Interviewer: The target is a bacterial AraC-type arabinose-binding/dimerisation domain-containing protein: MNIQIIETNDIKEFSPDGIHSTPLLDDNNIRTLLLNLDTNQVVGPCQMDVPVIYYVIEGQGHLRVGDEQAKLQTGSLVVVPVEEVRSITADKHIRVLAVQVS

The starting binder is a nanobody of 124 residues: QVQLQESGGGLVQPGGSLRLSCAASGFTVSDYDMSWVRQAPGEGREWVSDISKGGDRTFYADSVKGRFTIARDNVKNTLYLLMDSLKSDDTAVYYCARYDHYYDGGFLANTTHWGQGTQVTVSS

Predicted starting complex, target first:
Amino acid sequence: MNIQIIETNDIKEFSPDGIHSTPLLDDNNIRTLLLNLDTNQVVGPCQMDVPVIYYVIEGQGHLRVGDEQAKLQTGSLVVVPVEEVRSITADKHIRVLAVQVS
Amino acid sequence: QVQLQESGGGLVQPGGSLRLSCAASGFTVSDYDMSWVRQAPGEGREWVSDISKGGDRTFYADSVKGRFTIARDNVKNTLYLLMDSLKSDDTAVYYCARYDHYYDGGFLANTTHWGQGTQVTVSS
């Protein structure tokens, strides 16, 4: 088994025309992405058939689940369960590691 | 053809109030999620508030919650931002924005169509 090391600090691209998503790792059990959102860019609202861990590498934004809004900032970690509708919006900019667990 | 025109900015003292307007043409505001975004001098843009296309959900940045109110008049096709208890940190150009949703790699995402901006200056 080859161990893969990815330096997420080397992946800082933002797209003016929408979110910038970078696939990192994909195997049988774990799929990881880096989501880079500039001001007012949004991922979601969506729901997934697997749980998703979101970890904020850098920046500030907010998570919406139903009518609730919670602040996300550097170092925030949240787990969104199966079939829970969520969205993430950048307040200024935000870089988020998304880990889909099967 | 699609246009967003902000107005109502100006100079105001701390603690004062302003109402910003965003007149929309070329589309119906109630068909889109809409937002206010601001940019302070020397800063990047900062999200301020959202209103859903149905009008039933509103959201605010922590920095303005309780002081600002987003509202919409579908007859006039106009978005508003009511700003109370203004602070010097609220000094910025305020933009009205329309969300244009799309799918990217299986995710629902957006681009944003911006207005021209209106200056708000809070100074004693």

Where do they meet?

Designer: Numbering each chain sequentially, the binder's CDR3 lies against target residues 17 to 19 and 40 to 45. Its CDR2 faces target Arg64, Asp67 and Gln69, while CDR1 and the framework also reach target Asn40. All structures and binding effects here are computed, not measured. Each step modifies the template, meaning the best design so far.

Interviewer: I'm tempted to drop Ala97Lys + Tyr99Arg. Would I miss a better binder?

Designer: No, predicted binding declines sharply. In the binder's CDR3, Ala97 only grazes target Asn40, while Tyr99 hydrogen-bonds to it and rests against it. With two long, positive side chains there, the model finds no reliable binding arrangement, and this step cannot separate their effects.

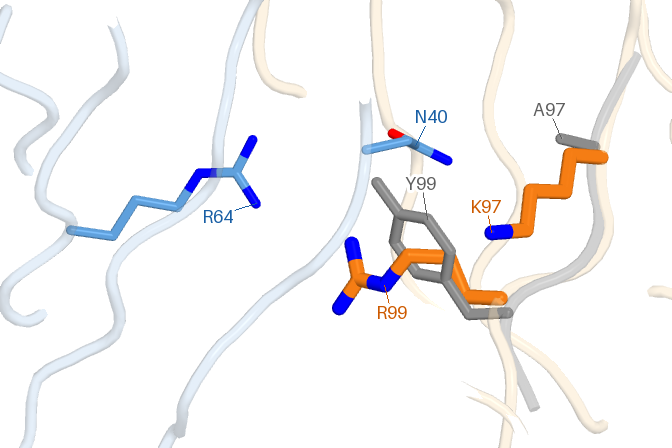
Ala97Lys + Tyr99Arg is overlaid on the template pose near target Asn40 and Arg64, with old side chains gray, new ones orange and target residues blue. Here and below, any dashes link polar atoms that lie close in one sampled model; some don't hold up in repeat predictions, and the text doesn't count them.

Interviewer: Would Asp50Gln + Tyr99Asn count as affinity-maturing?

Designer: No, it severely erodes predicted affinity. Binder Asp50, in CDR2, forms a salt bridge with target Arg64, which neutral glutamine cannot do. Asparagine also lacks the tyrosine's reach toward target Asn40. Either loss could matter, but the variant's placement is uncertain.

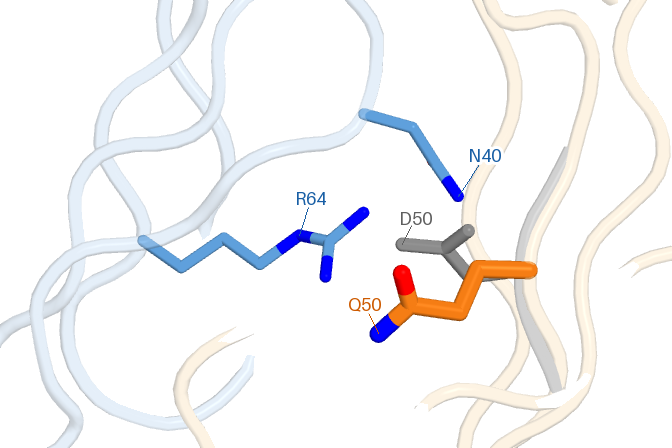
Asp50Gln is overlaid on the template pose with target Asn40 and Arg64.

Interviewer: If Thr112Ser goes in, is the complex more or less stable?

Designer: Much more stable, the model predicts, and this becomes the template. The CDR3 threonine only brushes target Asn40, whereas serine hydrogen-bonds to it. Removing the methyl group plausibly frees the hydroxyl to turn toward its partner. Nearby, binder Asn110 gains a hydrogen bond to the backbone of target Gly44, while binder Thr111 stops packing against target Asp17.

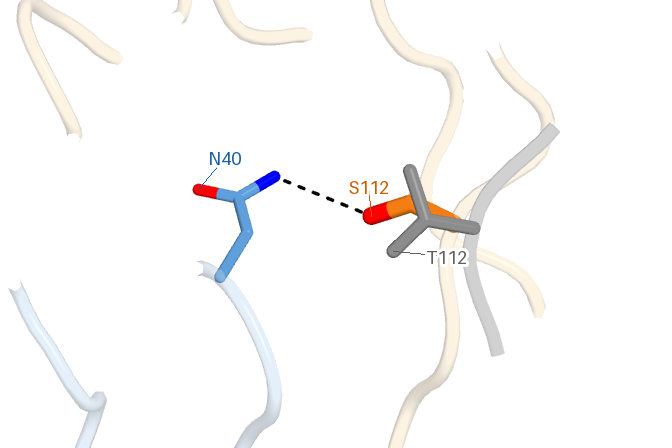
Thr112Ser is shown beside target Asn40.

Interviewer: What does Ala109Trp + Asn110Phe do to binding?

Designer: Decline, predicted to be steep. In CDR3, binder Ala109 sits against target Ile19, while binder Asn110 pairs backbone to backbone with target Val42 and bonds to target Gly44. Two aromatic rings may crowd this closely fitted stretch, though no dependable structure emerges to confirm that.

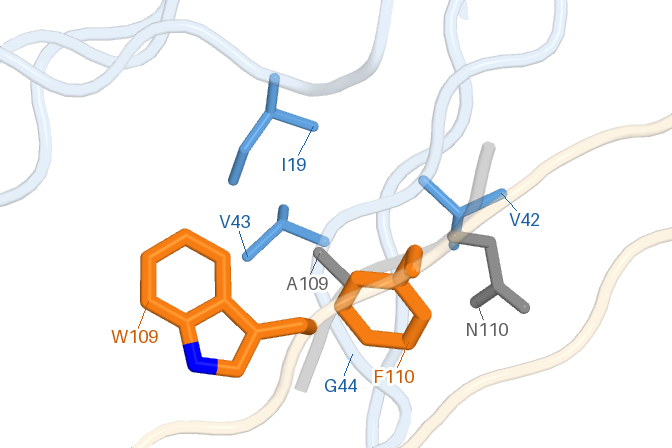
Ala109Trp + Asn110Phe is overlaid on the template pose with target Ile19, Val42, Val43 and Gly44.

Interviewer: Would skipping Leu108Gly + Thr111Lys mean missing a better binder?

Designer: No, computed binding is far weaker. Leu108 in the binder's CDR3 covers target Gly44 and Pro45, and binder Thr111 hydrogen-bonds to the backbone of target Asp17. Glycine removes packing surface and may loosen the loop, while lysine adds length and charge. The new contacts are unresolved.

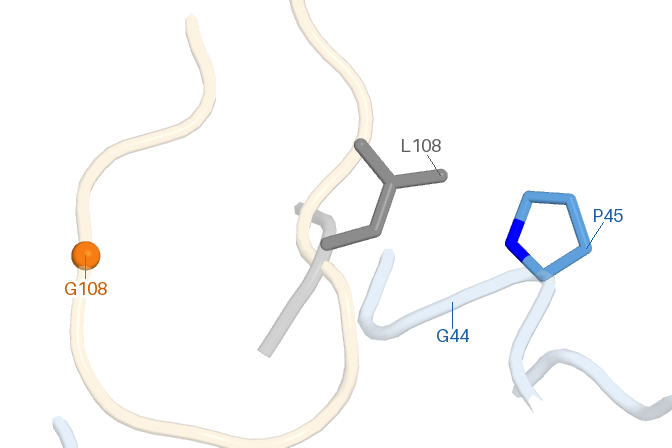
Leu108Gly is overlaid on the template pose beside target Gly44 and Pro45.

Interviewer: Does Tyr99Leu mature affinity?

Designer: No, modelled affinity falls a long way. The template's tyrosine hydrogen-bonds to target Asn40 and lies against both it and target Val42. Leucine hardly reaches Asn40, and binder Phe107 also loses contact with target Leu33. Hydrophobic character alone seems insufficient here without the ring's reach and its hydroxyl.

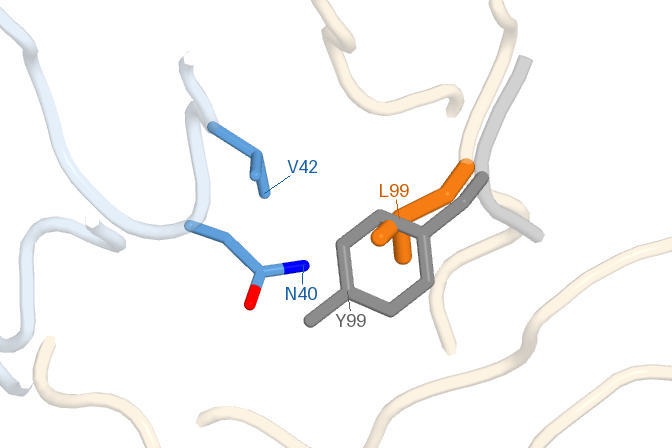
Tyr99Leu is shown with target Asn40 and Val42.

Interviewer: Would Phe59Ile make the complex more or less stable?

Designer: Far less stable in the prediction. This CDR2 phenylalanine spreads across target Arg64, Asp67 and Gln69. Even polar side chains offer surfaces for a flat ring, which shorter, branched isoleucine probably cannot cover as well. That is an inference, since the variant has no trustworthy pose.

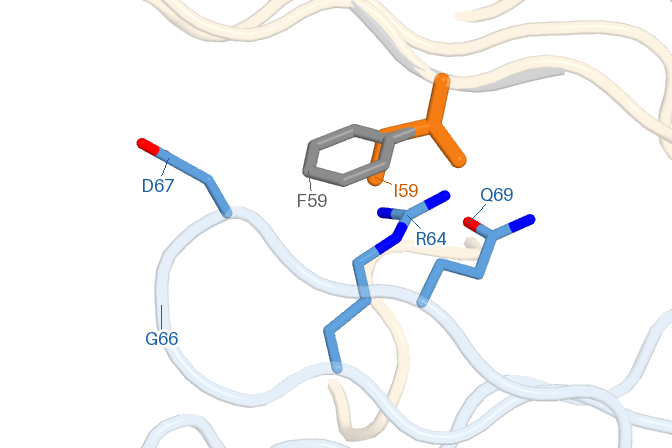
Phe59Ile is overlaid on the template pose with target Arg64, Gly66, Asp67 and Gln69.

Interviewer: Give me a verdict on the effect of Tyr102Phe.

Designer: Decline, and the computed loss is large. Binder Tyr102, in CDR3, lies on target Gly18 and hydrogen-bonds to the backbone of target Ile19. Phenylalanine removes only the hydroxyl, yet the model can no longer place the binder with confidence. That suggests the hydrogen bond is an important anchor.

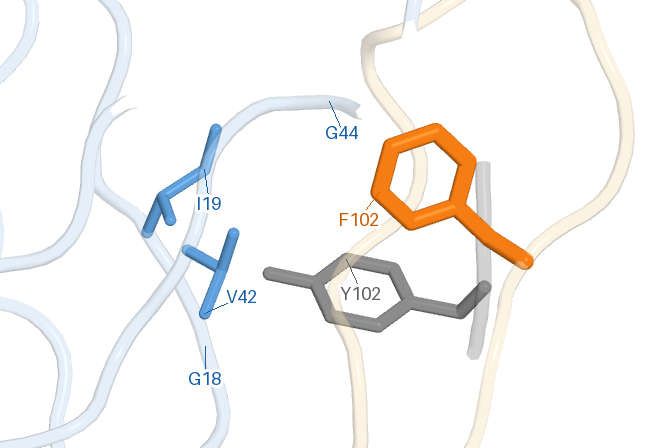
Tyr102Phe is overlaid on the template pose near target Gly18 and Ile19.

Interviewer: If I discard Tyr102Arg, do I lose a better binder?

Designer: No, it is expected to bind far worse. Arginine can donate hydrogen bonds, but its flexible, charged chain is probably a poor replacement for a rigid ring presenting a hydroxyl at target Gly18 and Ile19. Where it would settle is unclear.

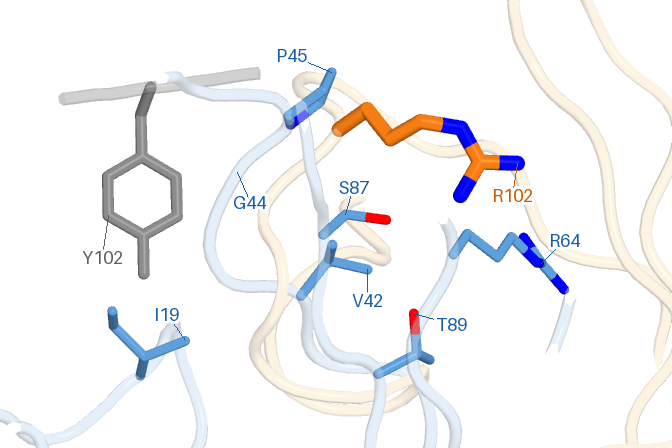
Tyr102Arg is overlaid on the template pose near target Ile19, Val42, Gly44 and Pro45.

Interviewer: Is Tyr102His an affinity-maturing substitution?

Designer: No, predicted affinity drops heavily. Histidine keeps no consistent contact with the target, so although aromatic and polar, it may be too short to reach target Ile19. Elsewhere, binder Phe59, Tyr60 and Leu108 lose contacts with target Asp67, Gln69 and Pro45, respectively, suggesting that the tyrosine helps seat the wider interface.

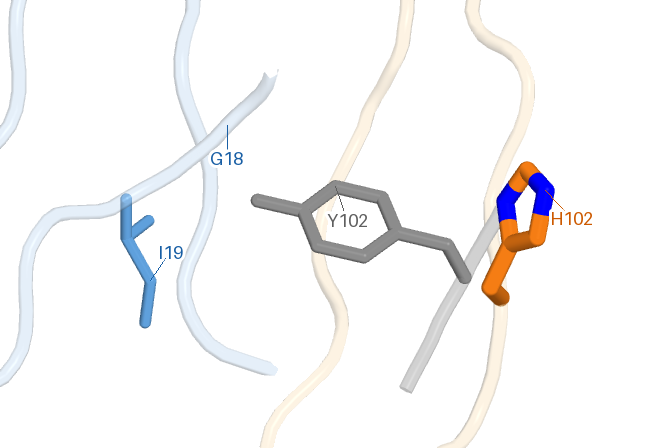
Tyr102His is shown with target Gly18 and Ile19.

Interviewer: With Asp104Pro + Leu108Arg, does the complex gain or lose stability?

Designer: It loses a great deal of predicted stability. In the template's CDR3, Asp104 touches target Ile19, and Leu108 both pairs with the backbone of target Gly44 and covers target Pro45. Proline might distort the loop, and arginine puts charge on a nonpolar patch. No clear pose emerges, and neither substitution can be singled out.

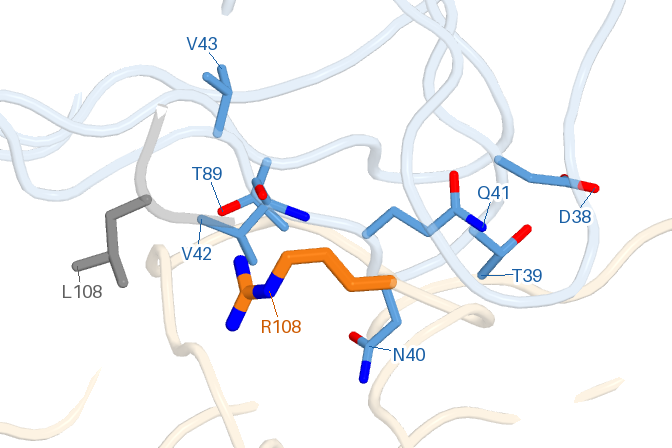
Leu108Arg is overlaid on the template pose near target Asn40, Gln41, Val42 and Val43.

Interviewer: How would you sum up Tyr99Arg alone?

Designer: Decline, a severe one by the model's estimate. Arginine apparently cannot reproduce tyrosine's fit against target Asn40 and Val42, and no convincing complex results. This substitution is thus damaging enough by itself, which leaves the effect of its earlier partner, Ala97Lys, unknown.

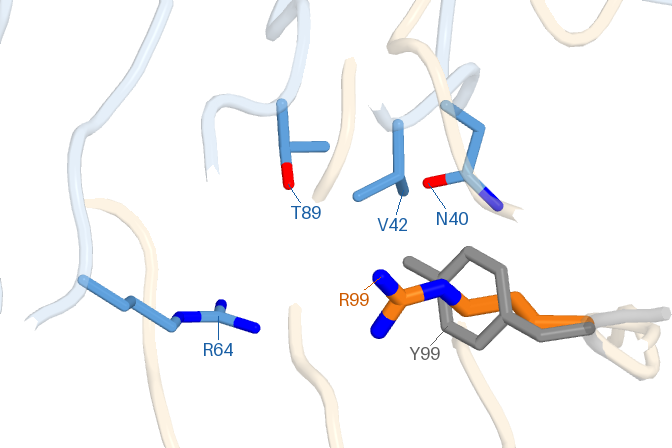
Tyr99Arg is overlaid on the template pose with target Asn40, Val42, Arg64 and Thr89.

Interviewer: Could I leave out Tyr99Ser + Leu108Gly without missing a better binder?

Designer: You could, as predicted binding is far poorer. Serine keeps a hydroxyl but probably holds it too far from target Asn40, and glycine has no side chain to lay on target Pro45. Both could contribute, although the binding geometry is too uncertain to tell.

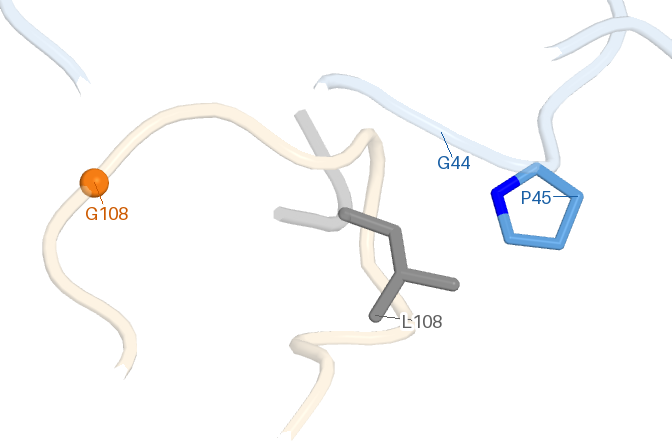
Leu108Gly is overlaid on the template pose with target Gly44 and Pro45.

Interviewer: Would you call Tyr102Trp + Asn110Phe affinity-maturing?

Designer: No, it greatly reduces computed affinity. Tryptophan is bulkier and lacks the hydroxyl that suits the backbone of target Ile19, while phenylalanine replaces a compact polar residue beside target Val42 and Gly44. Crowding is plausible, but there is no reliable structure to inspect.

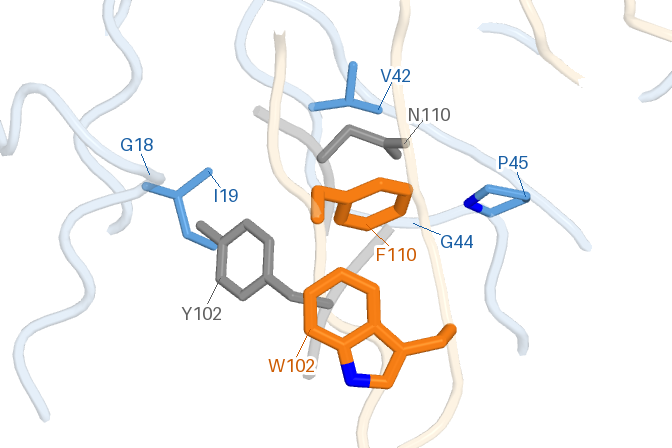
Tyr102Trp + Asn110Phe is overlaid on the template pose near target Gly18, Ile19, Val42 and Gly44.

Interviewer: Is the complex more or less stable with Tyr99Leu + Tyr102Trp?

Designer: Much less stable, as modelled. This removes the tyrosines that bond to target Asn40 and Ile19, and the binder has no well-defined position. Tyr99Leu is already costly alone, so the pair says little about tryptophan itself.

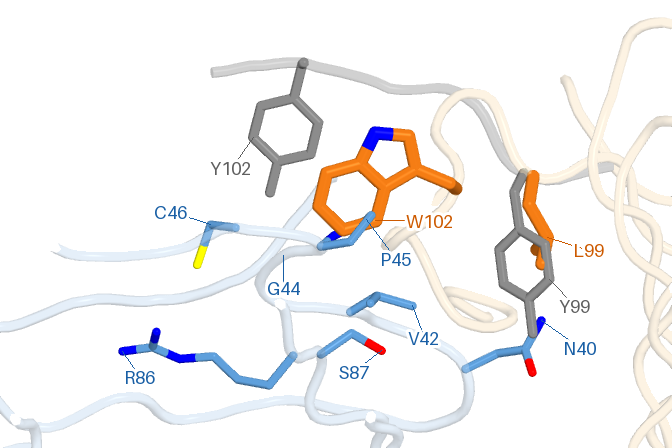
Tyr99Leu + Tyr102Trp is overlaid on the template pose near target Asn40, Val42, Gly44 and Pro45.

Interviewer: What is your a verdict on Asp104Ser + Asn110Ser?

Designer: Improvement in predicted binding, so both join Thr112Ser in the template. Binder Ser104 still touches target Ile19. Binder Ser110 keeps the backbone pairing and packing with target Val42, though the bond to target Gly44 goes, and binder Thr111 again rests against target Asp17. Smaller side chains, or losing a charge beside the isoleucine, may help CDR3 settle. The contacts don't fully explain the gain, and neither substitution can take sole credit.

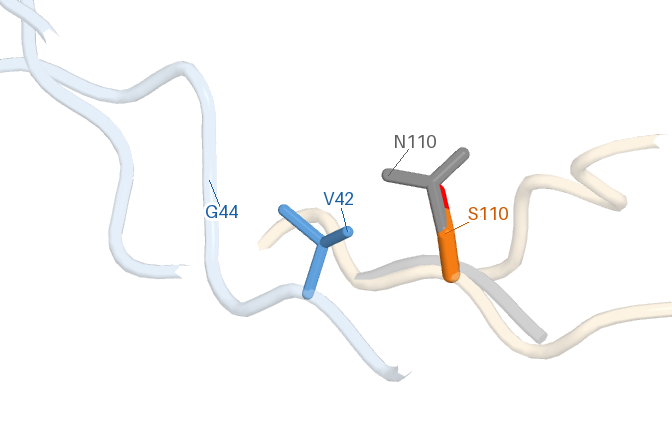
Asn110Ser is shown with target Val42 and Gly44.

Interviewer: Would dropping Ser35Thr cost me a better binder?

Designer: No, expected binding falls steeply. Binder Ser35, in CDR1, hydrogen-bonds to target Asn40, which several binder residues surround. Threonine retains the hydroxyl, but its extra methyl group may not fit there. The model offers no firm pose to check this against.

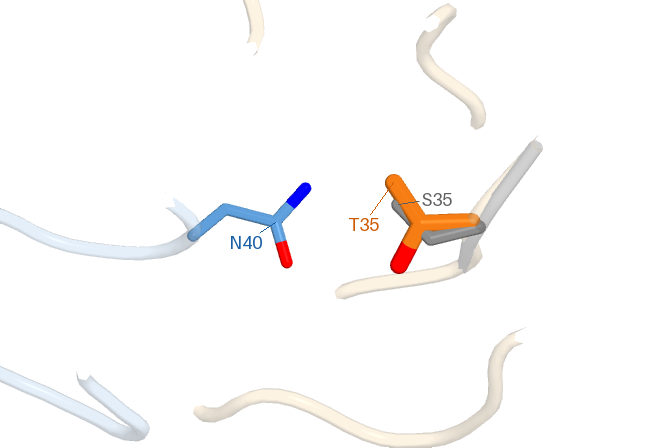
Ser35Thr is overlaid on the template pose beside target Asn40.

Interviewer: Does Phe59Thr + Ser110Ala qualify as affinity-maturing?

Designer: No, predicted affinity is far lower. Threonine removes the ring spanning target Arg64, Asp67 and Gln69, and alanine removes a hydroxyl near target Val42. The new contacts cannot be assigned reliably. Phe59Ile makes the lost ring a reasonable suspect, but Ser110Ala may also contribute.

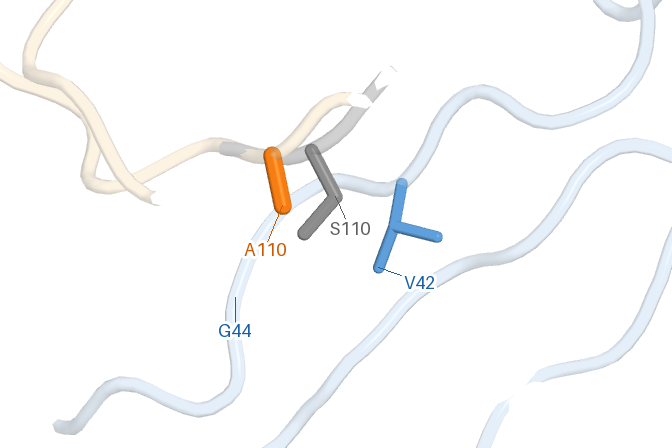
Ser110Ala is shown with target Val42 and Gly44.

Interviewer: Which design comes out best overall?

Designer: The one carrying Asp104Ser + Asn110Ser + Thr112Ser, with a confidently modelled interface and far better predicted binding than the start: QVQLQESGGGLVQPGGSLRLSCAASGFTVSDYDMSWVRQAPGEGREWVSDISKGGDRTFYADSVKGRFTIARDNVKNTLYLLMDSLKSDDTAVYYCARYDHYYSGGFLASTSHWGQGTQVTVSS

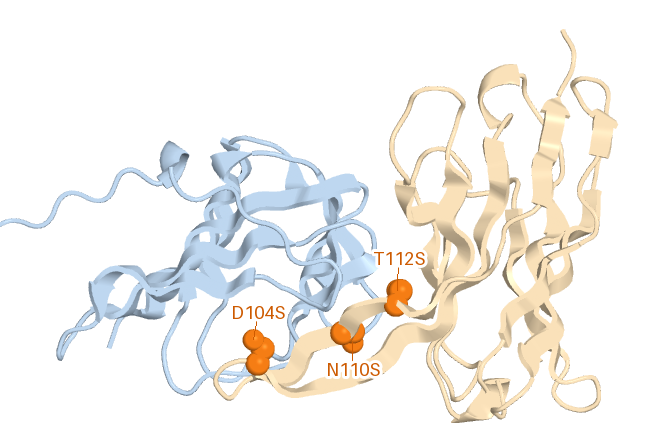
The whole final complex shows the target in pale blue and the binder in pale orange, with Asp104Ser + Asn110Ser + Thr112Ser as orange spheres.

Interviewer: So what does this target want from a binder?

Designer: The predictions favor hydroxyl groups around target Asn40, supplied by binder Ser35, Tyr99 and Ser112, with binder Val37 and Trp114 packed alongside. Serine does much better than threonine at both 35 and 112. Binder position 102 favors tyrosine to reach the backbone of target Ile19, and 59 favors phenylalanine over isoleucine.

Along CDR3, the best model pairs the backbones of binder Leu108 and Ser110 with target Gly44 and Val42, and lays binder Phe107 against target Leu33 and Val43. Serines at binder positions 104 and 110 are favored as a pair. Binder Asp50 and Arg57 form salt bridges with target Arg64 and Asp67, and framework Trp47 meets target His62 and Asp91, although no step isolates those contributions.

The predictions argue against replacing either anchoring tyrosine, removing the ring at binder position 59, or branching the serines beside target Asn40. With less certainty, because the substitutions come in pairs, they also disfavor glycine or arginine at binder position 108 and bulky aromatics at 109 and 110.